Q: What are the target and the starting design, and how do they sit together?

A: The target is the UPF0208 membrane protein YfbV from Ferrimonas, or possibly one domain of it: MKWMTRLRQGSGYMKIWPLNRALAAYFPEYRVIRATRMAITWMPVVAGVSLTLQLSQLGTEILPLALAQAALILSLPLQGLYWLGWRSEQPLPLPLVQWCTEVREKLLAAGCDVAPFAPHSTYRHMASLLNRAYERLDTAFWREL

The starting design is a 63-residue minibinder: SLRRRLKKALLEIAKERIGIEAGGDEEEEEAVILQLQPHEFFHHFFPFFHFFYYYFYHFFFLQ

Predicted complex (target, then binder):
Amino acid sequence: MKWMTRLRQGSGYMKIWPLNRALAAYFPEYRVIRATRMAITWMPVVAGVSLTLQLSQLGTEILPLALAQAALILSLPLQGLYWLGWRSEQPLPLPLVQWCTEVREKLLAAGCDVAPFAPHSTYRHMASLLNRAYERLDTAFWREL
Amino acid sequence: SLRRRLKKALLEIAKERIGIEAGGDEEEEEAVILQLQPHEFFHHFFPFFHFFYYYFYHFFFLQ
């Protein structure tokens, strides 16, 4: 149950995070999300092909090994989702809380009402803020960033 | 600007968590910020998937 909750949190966080290359220099989430989405798409195919070829060429005597390898391959997207779920619930460091408050002030000046940040605000809250900032401020936000 | 303040915040986090201080050079500051990213990811990963998953994420890191 705890594992499933983390995976669902990770999936939600992955959808909230704005996928813009400017953030790639500052936050690991950009690269982790891209890698995780690619793994979700392609690792089942890689695992299936690997298993099929091993059974076809080496016979059924290696089936336990081939299944273990397939399971390992399928674990890659799960590891990405787990980390994203864990990250989304971690509290922001104080320097980031201060920075997010400044971004929020710009959104308020643009007429977008965003919940205030507290010392215990999470990375999910920051992701929501950044998503709103890219949606409402667009190119101007990127030039300031 | 927001970019400059974000860089300052991330450099302060890097100093606290890794103990690395950047010089006054912008290239050193960016290098320290980039080092923070794998440190944050690496620290909380399962050890035995560590090398395999790190290899795949390093490949995508170069994009």
């Amino acid at each position: 149950m705890k594992w499933m909750t983390r995976l669902r949190q990770g999936s939600g966080y992955m959808k909230i995070w704005p996928l813009n290359r400017a953030l790639a220099a500052y936050f690991p989430e950009y690269r982790v999300i891209r890698a995780t989405r690619m793994a979700i798409t392609w690792m089942p195919v890689v695992a299936g092909v690997s298993l099929t070829l091993q059974l076809s060429q080496l016979g059924t005597e290696i089936l336990p090994l081939a299944l273990a390898q397939a399971a390992l391959i399928l674990s890659l997207p799960l590891q990405g989702l787990y980390w994203l779920g864990w990250r989304s619930e971690q509290p922001l460091p104080l320097p980031l809380v201060q920075w997010c408050t400044e971004v929020r002030e710009k959104l308020l000046a643009a007429g977008c009402d965003v919940a205030p940040f507290a010392p215990h605000s999470t990375y999910r809250h920051m992701a929501s803020l950044l998503n709103r900032a890219y949606e409402r401020l667009d190119t101007a936000f990127w030039r300031e960033l | 600007s927001l970019r400059r303040r974000l860089k300052k915040a991330l450099l302060e986090i890097a100093k606290e968590r890794i103990g690395i201080e950047a010089g006054g050079d912008e290239e050193e500051e960016e290098a320290v910020i980039l080092q923070l990213q794998p440190h944050e990811f690496f620290h909380h990963f399962f050890p035995f998937f560590h090398f395999f998953y790190y290899y795949f994420y390093h490949f995508f890191f170069l994009q």

All structures and outcomes here are model predictions, untested by experiment. The binder's first helix lies along target Tyr26, Pro95 and Trp99. Its second helix meets target Phe27, Pro28 and Trp83, while an aromatic-rich loop and third helix reach target Gln79, Leu76 and Ala35. Each round mutates the incumbent, the best binder so far.

Q: What comes of the first round, with glutamate 40 to lysine, phenylalanine 45 to leucine and phenylalanine 56 to glutamine?

A: The set is predicted to be deleterious, and the starting design stays. The variant cannot be placed reliably, so only the old contacts offer clues. Binder Glu40 forms a salt bridge with target Arg87, which lysine would probably repel. Binder Phe45 rests on target Gln79, and Phe56 only grazes target Leu76.

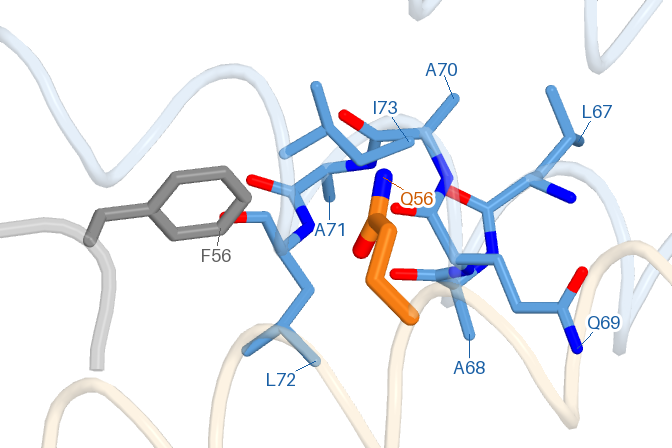
Phenylalanine 56 to glutamine, overlaid on the earlier pose near target Ala68 and Leu72, with the old side chain gray, the new one orange and target residues blue. Each close-up shows one of several predicted models, with close polar atoms joined by dashes; the description keeps to bonds found in a majority of the models.

Q: And leucine 2 to lysine, alanine 9 to phenylalanine and phenylalanine 60 to leucine?

A: The calculation disfavors them and finds no dependable pose. Binder Leu2 nestles against target Val103, Lys106 and Phe141, a largely greasy site that may resist another positive charge. The other mutations add bulk against target Pro95 and remove a ring from target Ala35.

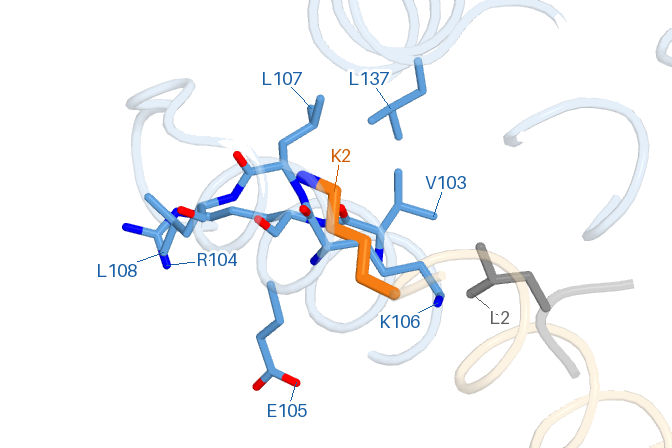
Leucine 2 to lysine, overlaid on the earlier pose near target Val103 and Lys106.

Q: What about glutamate 40 to glutamine, phenylalanine 46 to proline and tyrosine 57 to tryptophan?

A: These are predicted to be beneficial, and all pass into the new incumbent. Binder Trp57 lies against target Pro28, Arg31 and Val32, where tyrosine had no stable contact, so the larger ring may supply missing surface. Binder Gln40 trades the salt bridge for a backbone hydrogen bond with target Trp83. Binder Pro46, like its predecessor, has no lasting contact, while Phe48 gains target Leu72. No mutation can take sole credit.

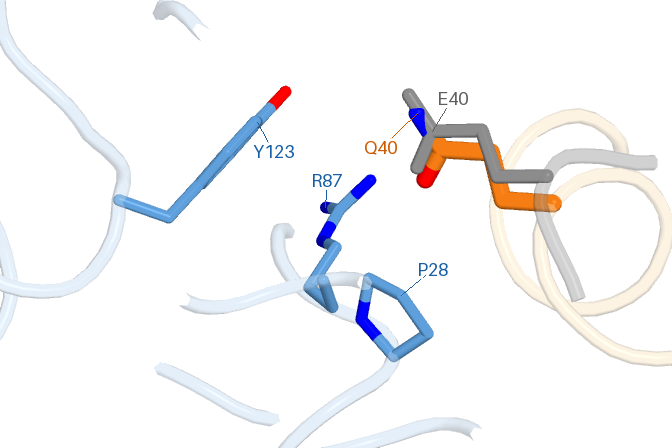
Glutamate 40 to glutamine, with target Pro28, Arg87 and Tyr123.

Q: How do serine 1 to asparagine, lysine 7 to glutamate and leucine 10 to phenylalanine fare?

A: They are expected to reduce affinity sharply, and the binding arrangement becomes uncertain. Binder Lys7 and Leu10 both lean on target Tyr26, so a shorter, acidic side chain and a bulkier ring could spoil that fit. Binder Ser1 merely brushes target Glu144.

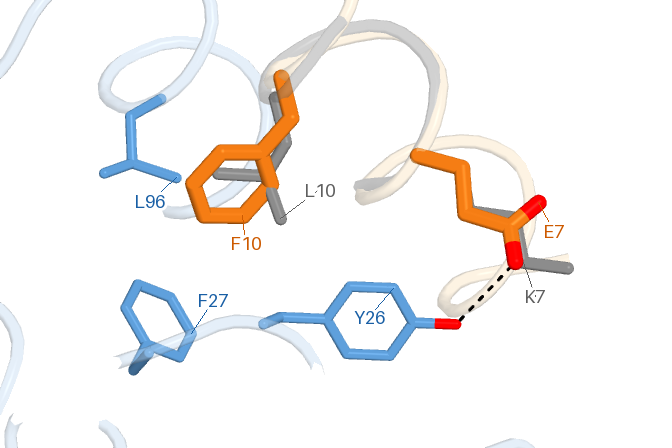
Leucine 10 to phenylalanine and lysine 7 to glutamate, with target Tyr26, Phe27 and Leu96.

Q: What happens with glutamine 37 to lysine, phenylalanine 45 to leucine and phenylalanine 60 to tryptophan?

A: The calculation strongly disfavors the combination and cannot settle on a pose. Binder Gln37 fits against target Tyr26, Phe27 and Pro28, where a charge may be hard to accommodate. In the incumbent, Phe45 touches target Gln79 and Trp83, and Phe60 touches target Arg34, so those surfaces are altered too.

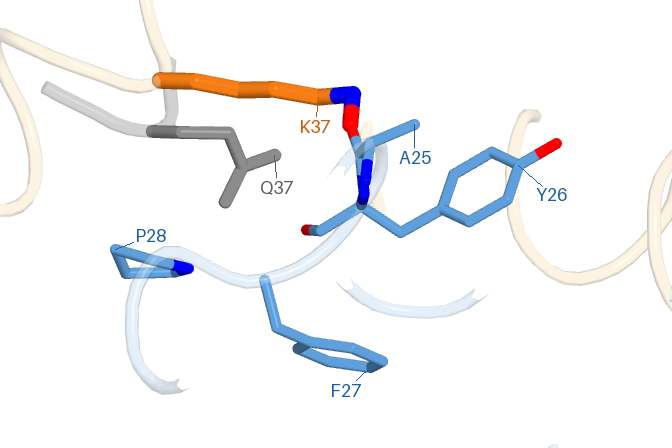
Glutamine 37 to lysine, with target Ala25, Tyr26, Phe27 and Pro28.

Q: And leucine 6 to isoleucine, lysine 7 to tyrosine and leucine 34 to tyrosine?

A: A large loss of affinity is predicted, with no trustworthy placement. Binder Leu6 sits among target Tyr26, Phe27 and Trp99. Isoleucine is equally greasy but branches nearer the backbone, which may suit this aromatic cluster less well. The tyrosines could also crowd target Tyr26 and Ala25, which binder Lys7 and Leu34 touch.

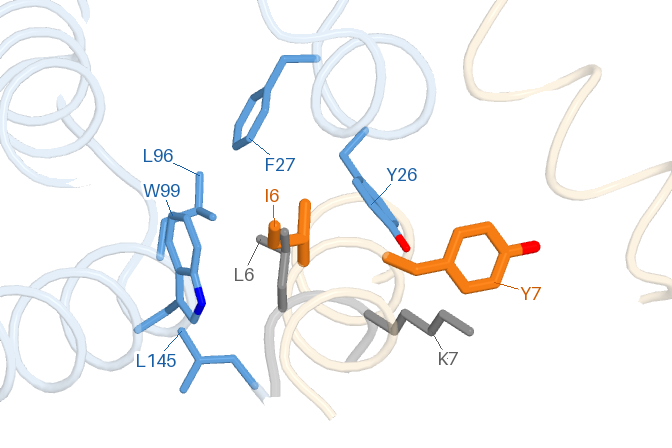
Leucine 6 to isoleucine and lysine 7 to tyrosine, with target Tyr26, Phe27 and Trp99.

Q: What of leucine 2 to phenylalanine, leucine 10 to alanine and phenylalanine 56 to methionine?

A: This round is predicted to be deleterious, and its pose is unresolved. A rigid ring may not fit where binder Leu2 meets target Val103 and Phe141. Alanine would give up much of binder Leu10's cover of target Tyr26, and methionine replaces a ring resting on target Ala35.

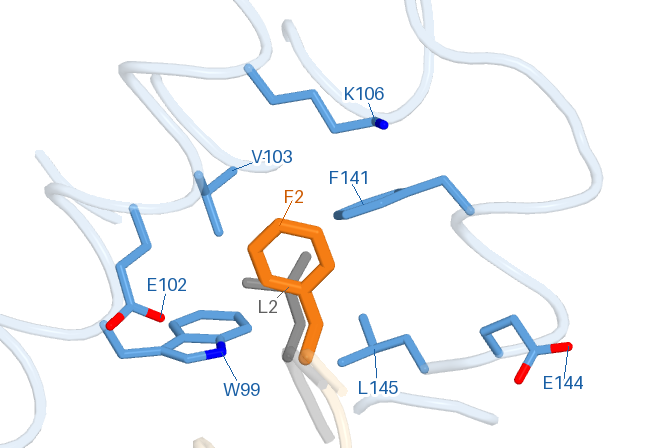
Leucine 2 to phenylalanine, with target Trp99, Val103, Lys106 and Phe141.

Q: How about arginine 5 to lysine, leucine 6 to methionine and phenylalanine 45 to asparagine?

A: The calculation disfavors them. Binder Lys5 keeps the salt bridge to target Glu102, and Met6 keeps target Tyr26, Phe27 and Trp99. The visible loss is at binder Asn45, which leaves target Gln79 and scarcely reaches Trp83. Lost nonpolar surface may matter, though the retained contacts could also fit less well.

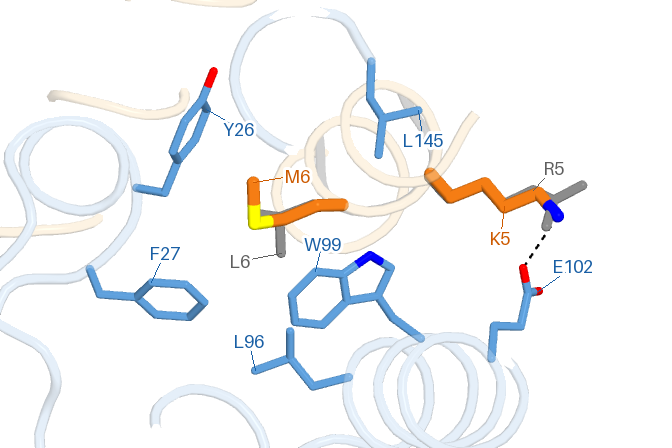
Leucine 6 to methionine and arginine 5 to lysine, with target Tyr26, Phe27, Trp99 and Glu102.

Q: And serine 1 to aspartate, leucine 2 to isoleucine and phenylalanine 49 to valine?

A: Affinity is expected to fall, and no clear pose emerges. Binder Asp1 would bring negative charge near target Glu144, while isoleucine changes the shape presented to target Val103. Valine may be too short to span target Leu72 and Gln79 as binder Phe49 does.

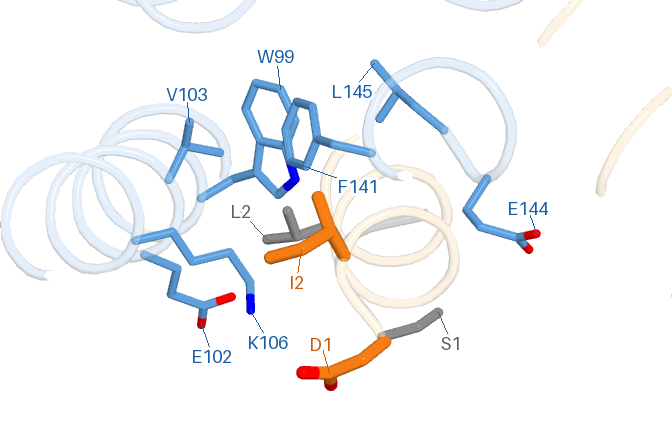
Leucine 2 to isoleucine and serine 1 to aspartate, with target Val103, Phe141 and Glu144.

Q: What follows from alanine 9 to asparagine, glutamine 37 to alanine and tyrosine 53 to valine?

A: They are predicted to be highly deleterious, leaving the binder's position in doubt. Asparagine puts a polar group by target Pro95, and alanine removes most of the side chain lying against target Tyr26, Phe27 and Pro28. Valine cannot reproduce binder Tyr53's hydrogen bonds to target Thr36 and the backbone of Leu76 and Gly80. Any of these could contribute.

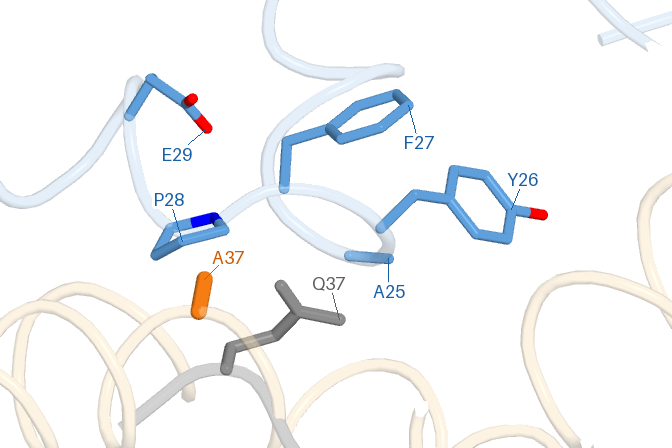
Glutamine 37 to alanine, overlaid on the earlier pose near target Tyr26, Phe27 and Pro28.

Q: What about glutamine 35 to lysine, phenylalanine 49 to tyrosine and tyrosine 53 to serine?

A: The calculation strongly favors this set, which becomes the incumbent. Binder Ser53 gives up the tyrosine's contacts and hydrogen-bonds to target Gln79. Binder Trp57 now lies against Gln79 and hydrogen-bonds to it too, while Phe56 gains target Leu76. A small polar residue may let the third helix reseat, offering a bond that valine could not.

Binder Tyr49 only skims target Gln79, and position 35 stays without a steady partner. Binder Gln37, Phe45 and Phe48 lose target Tyr26, Trp83 and Leu72, respectively. The predicted gain belongs to the whole set.

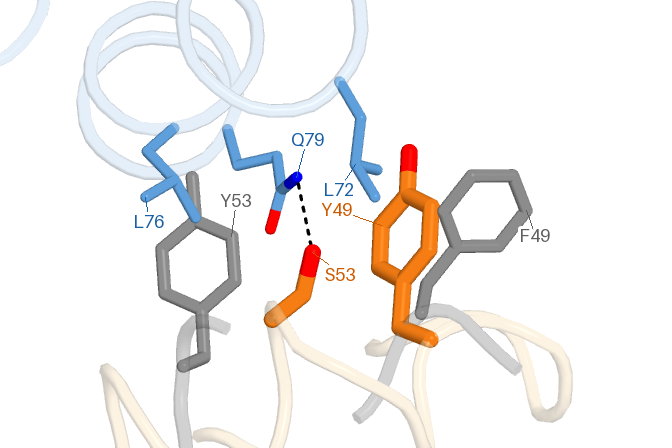
Tyrosine 53 to serine and phenylalanine 49 to tyrosine, with the old binder overlaid on the new pose near target Leu72, Leu76 and Gln79.

Q: How do leucine 6 to valine, histidine 44 to lysine and phenylalanine 56 to alanine do?

A: They are expected to reduce affinity greatly, and no convincing pose remains. Valine may underfill binder Leu6's aromatic site, and lysine removes the ring that binder His44 sets against target Trp86. Alanine would strip most of the surface that binder Phe56 offers target Ala35, Ala39 and Leu76.

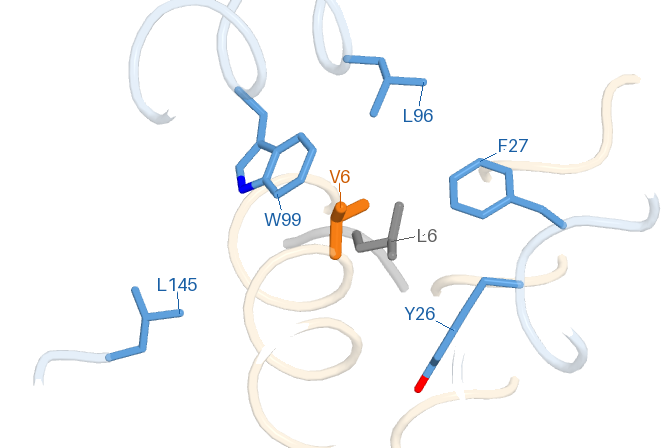
Leucine 6 to valine, with target Tyr26, Phe27 and Trp99.

Q: And leucine 34 to isoleucine, phenylalanine 41 to tyrosine and phenylalanine 61 to tyrosine?

A: The prediction is deleterious. Binder Ile34 loses target Ala25. Binder Tyr41 keeps target Val32 and Trp83 but exchanges a backbone hydrogen bond with Trp83 for a bond to Gln79. Binder Tyr61 shifts from target Pro28 toward Val32 and gains a backbone hydrogen bond with Arg31, as Phe60 loses its own. With further gains at binder Leu2, Phe45 and Phe52, the contacts do not clearly explain the result.

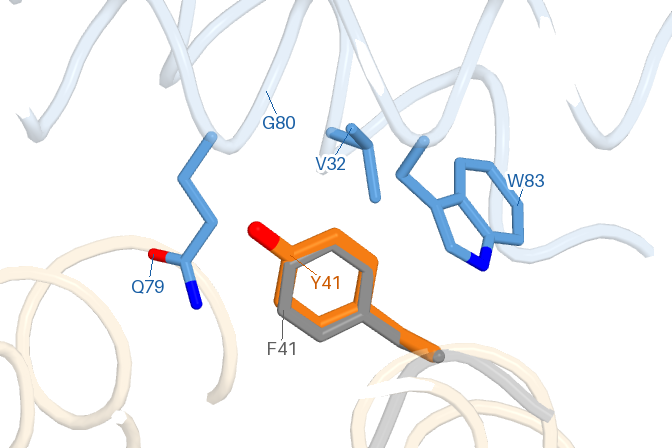
Phenylalanine 41 to tyrosine, with target Val32, Gln79 and Trp83.

Q: What happens with leucine 6 to methionine, alanine 9 to lysine and phenylalanine 41 to isoleucine?

A: These are heavily disfavored by the calculation, with no reliable structure to inspect. Methionine may fit the aromatic cluster less snugly than binder Leu6, and lysine puts a long, charged chain by target Pro95. Isoleucine removes the flat face that binder Phe41 presents to target Val32 and Trp83.

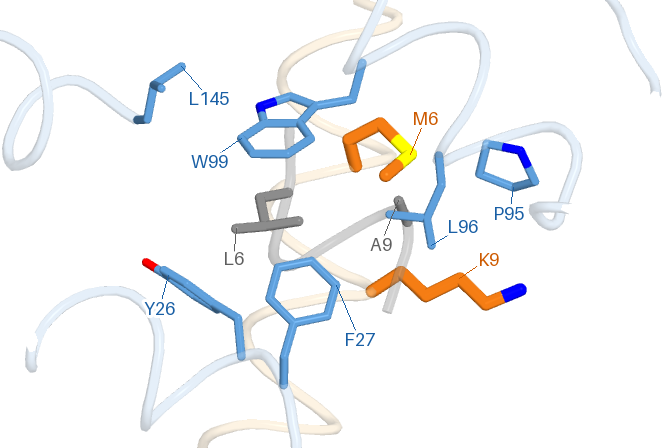
Leucine 6 to methionine and alanine 9 to lysine, with target Tyr26, Phe27, Pro95 and Trp99.

Q: What of leucine 2 to methionine, arginine 17 to glutamate and phenylalanine 45 to leucine?

A: They are expected to enhance affinity and are carried forward. Binder Met2 retains target Glu102, Val103, Lys106 and the backbone hydrogen bond with Trp99. It loses Phe141 but now also rests against Trp99 and Leu145, perhaps because a flexible, unbranched chain adapts well here. Binder Glu17 and Leu45 have no persistent contacts, giving up a glancing touch on target Pro93 and contact with Gln79.

Elsewhere, binder Arg3 gains a backbone hydrogen bond with target Leu145, Ile13 reaches target Pro95, and Gln40 hydrogen-bonds to target Arg87. Leu45 also appeared in disfavored rounds, a reminder that shared outcomes cannot rank individual mutations.

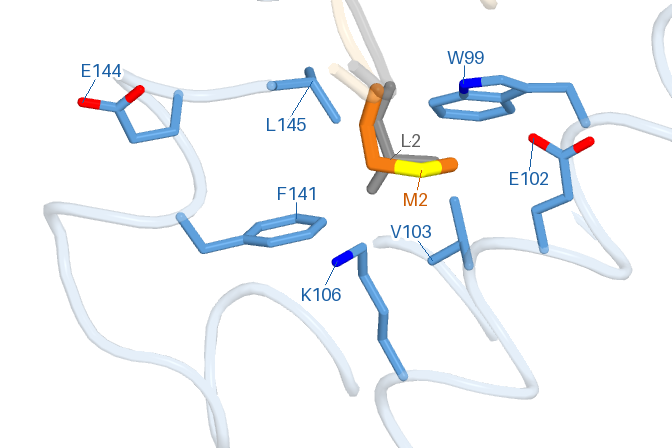
Leucine 2 to methionine, with target Trp99, Val103, Lys106 and Leu145.

Q: And isoleucine 13 to leucine, phenylalanine 41 to leucine and proline 47 to aspartate?

A: The set is predicted to be strongly deleterious. Binder Leu13 keeps target Pro93 but loses Pro95 and Leu96. Binder Leu41 still meets target Val32 and Trp83, without the backbone hydrogen bond. Binder Asp47 abandons target Trp3 and Tyr82, and nearby Phe48 and His50 lose their hydrogen bonds to the target, despite new contacts elsewhere at Gln40 and Phe48. Proline's rigid ring may have held this loop in shape.

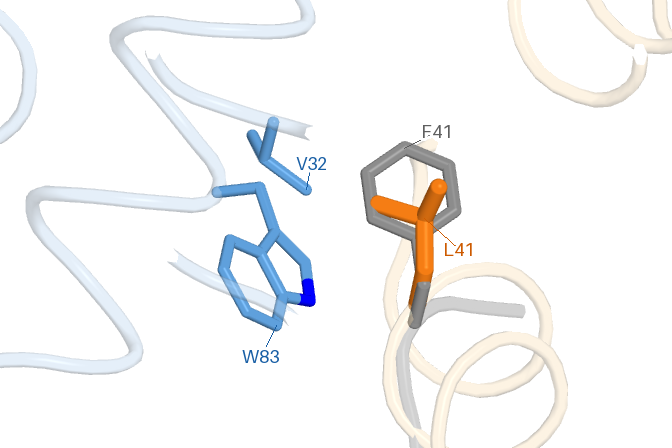
Phenylalanine 41 to leucine, with target Val32 and Trp83.

Q: How about glutamate 12 to phenylalanine, phenylalanine 41 to leucine and phenylalanine 60 to isoleucine?

A: A steep drop in affinity is expected. Binder Phe12 stays on target Pro95, but Ile13 loses it, and Met2 and Arg3 lose target Leu145. Binder Leu41 again lacks the backbone hydrogen bond with target Trp83, although Gln40 gains one. Binder Ile60 keeps target Ala35 but trades Met38 and the Arg31 hydrogen bond for side-on contact with Arg31 and Val32. The smaller side chains may seat these helices less well.

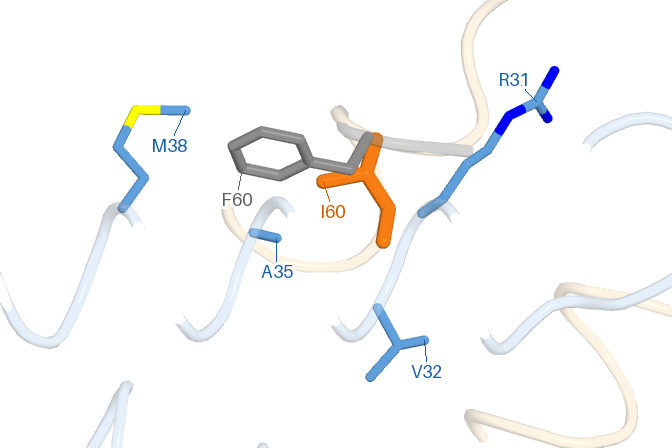
Phenylalanine 60 to isoleucine, with target Arg31, Val32, Ala35 and Met38.

Q: Which design comes out best overall?

A: The incumbent from round fifteen, which combines the mutations of rounds three, eleven and fifteen. The calculation favors it strongly over the start and models its interface confidently: SMRRRLKKALLEIAKEEIGIEAGGDEEEEEAVILKLQPHQFFHHLPPFYHFFSYYFWHFFFLQ

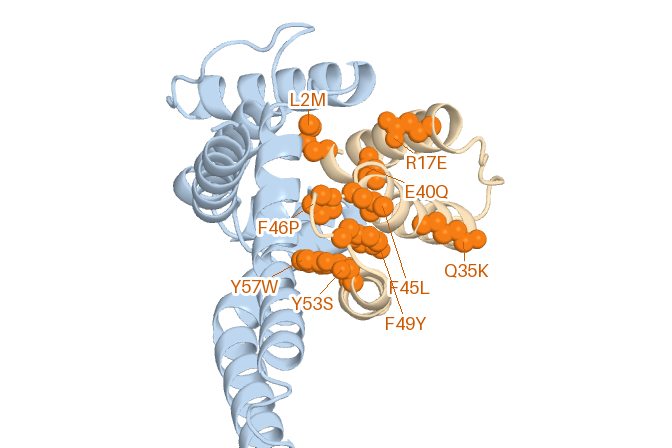
The whole final complex, with the target pale blue, the binder pale orange and side chains that differ from the start as orange spheres.

Q: What does this target want from a binder?

A: The predictions favor nonpolar side chains of particular shapes on the first helix: Met2 by target Trp99 and Val103, Leu6 and Leu10 against target Tyr26, and small Ala9 with Ile13 at target Pro95. Binder Arg5 supplies a positive partner for target Glu102.

On the second helix, they favor neutral amides, with Gln37 bonding to target Arg31 and the Ala24 and Ala25 backbone, and Gln40 to target Arg87. Binder Phe41 covers target Val32 and Trp83. In the loop, Pro46 and Pro47 meet target Tyr82, and His50 bonds to target Ser75. The third helix pairs small, polar Ser53 with Trp57 at target Gln79, and sets Phe56 and Phe60 around target Ala35.

The calculation argues against replacing binder Leu6, Gln37 or Phe41, enlarging Ala9, or putting charge at positions 2 and 47. Because mutations always come in groups, each of these preferences remains an inference.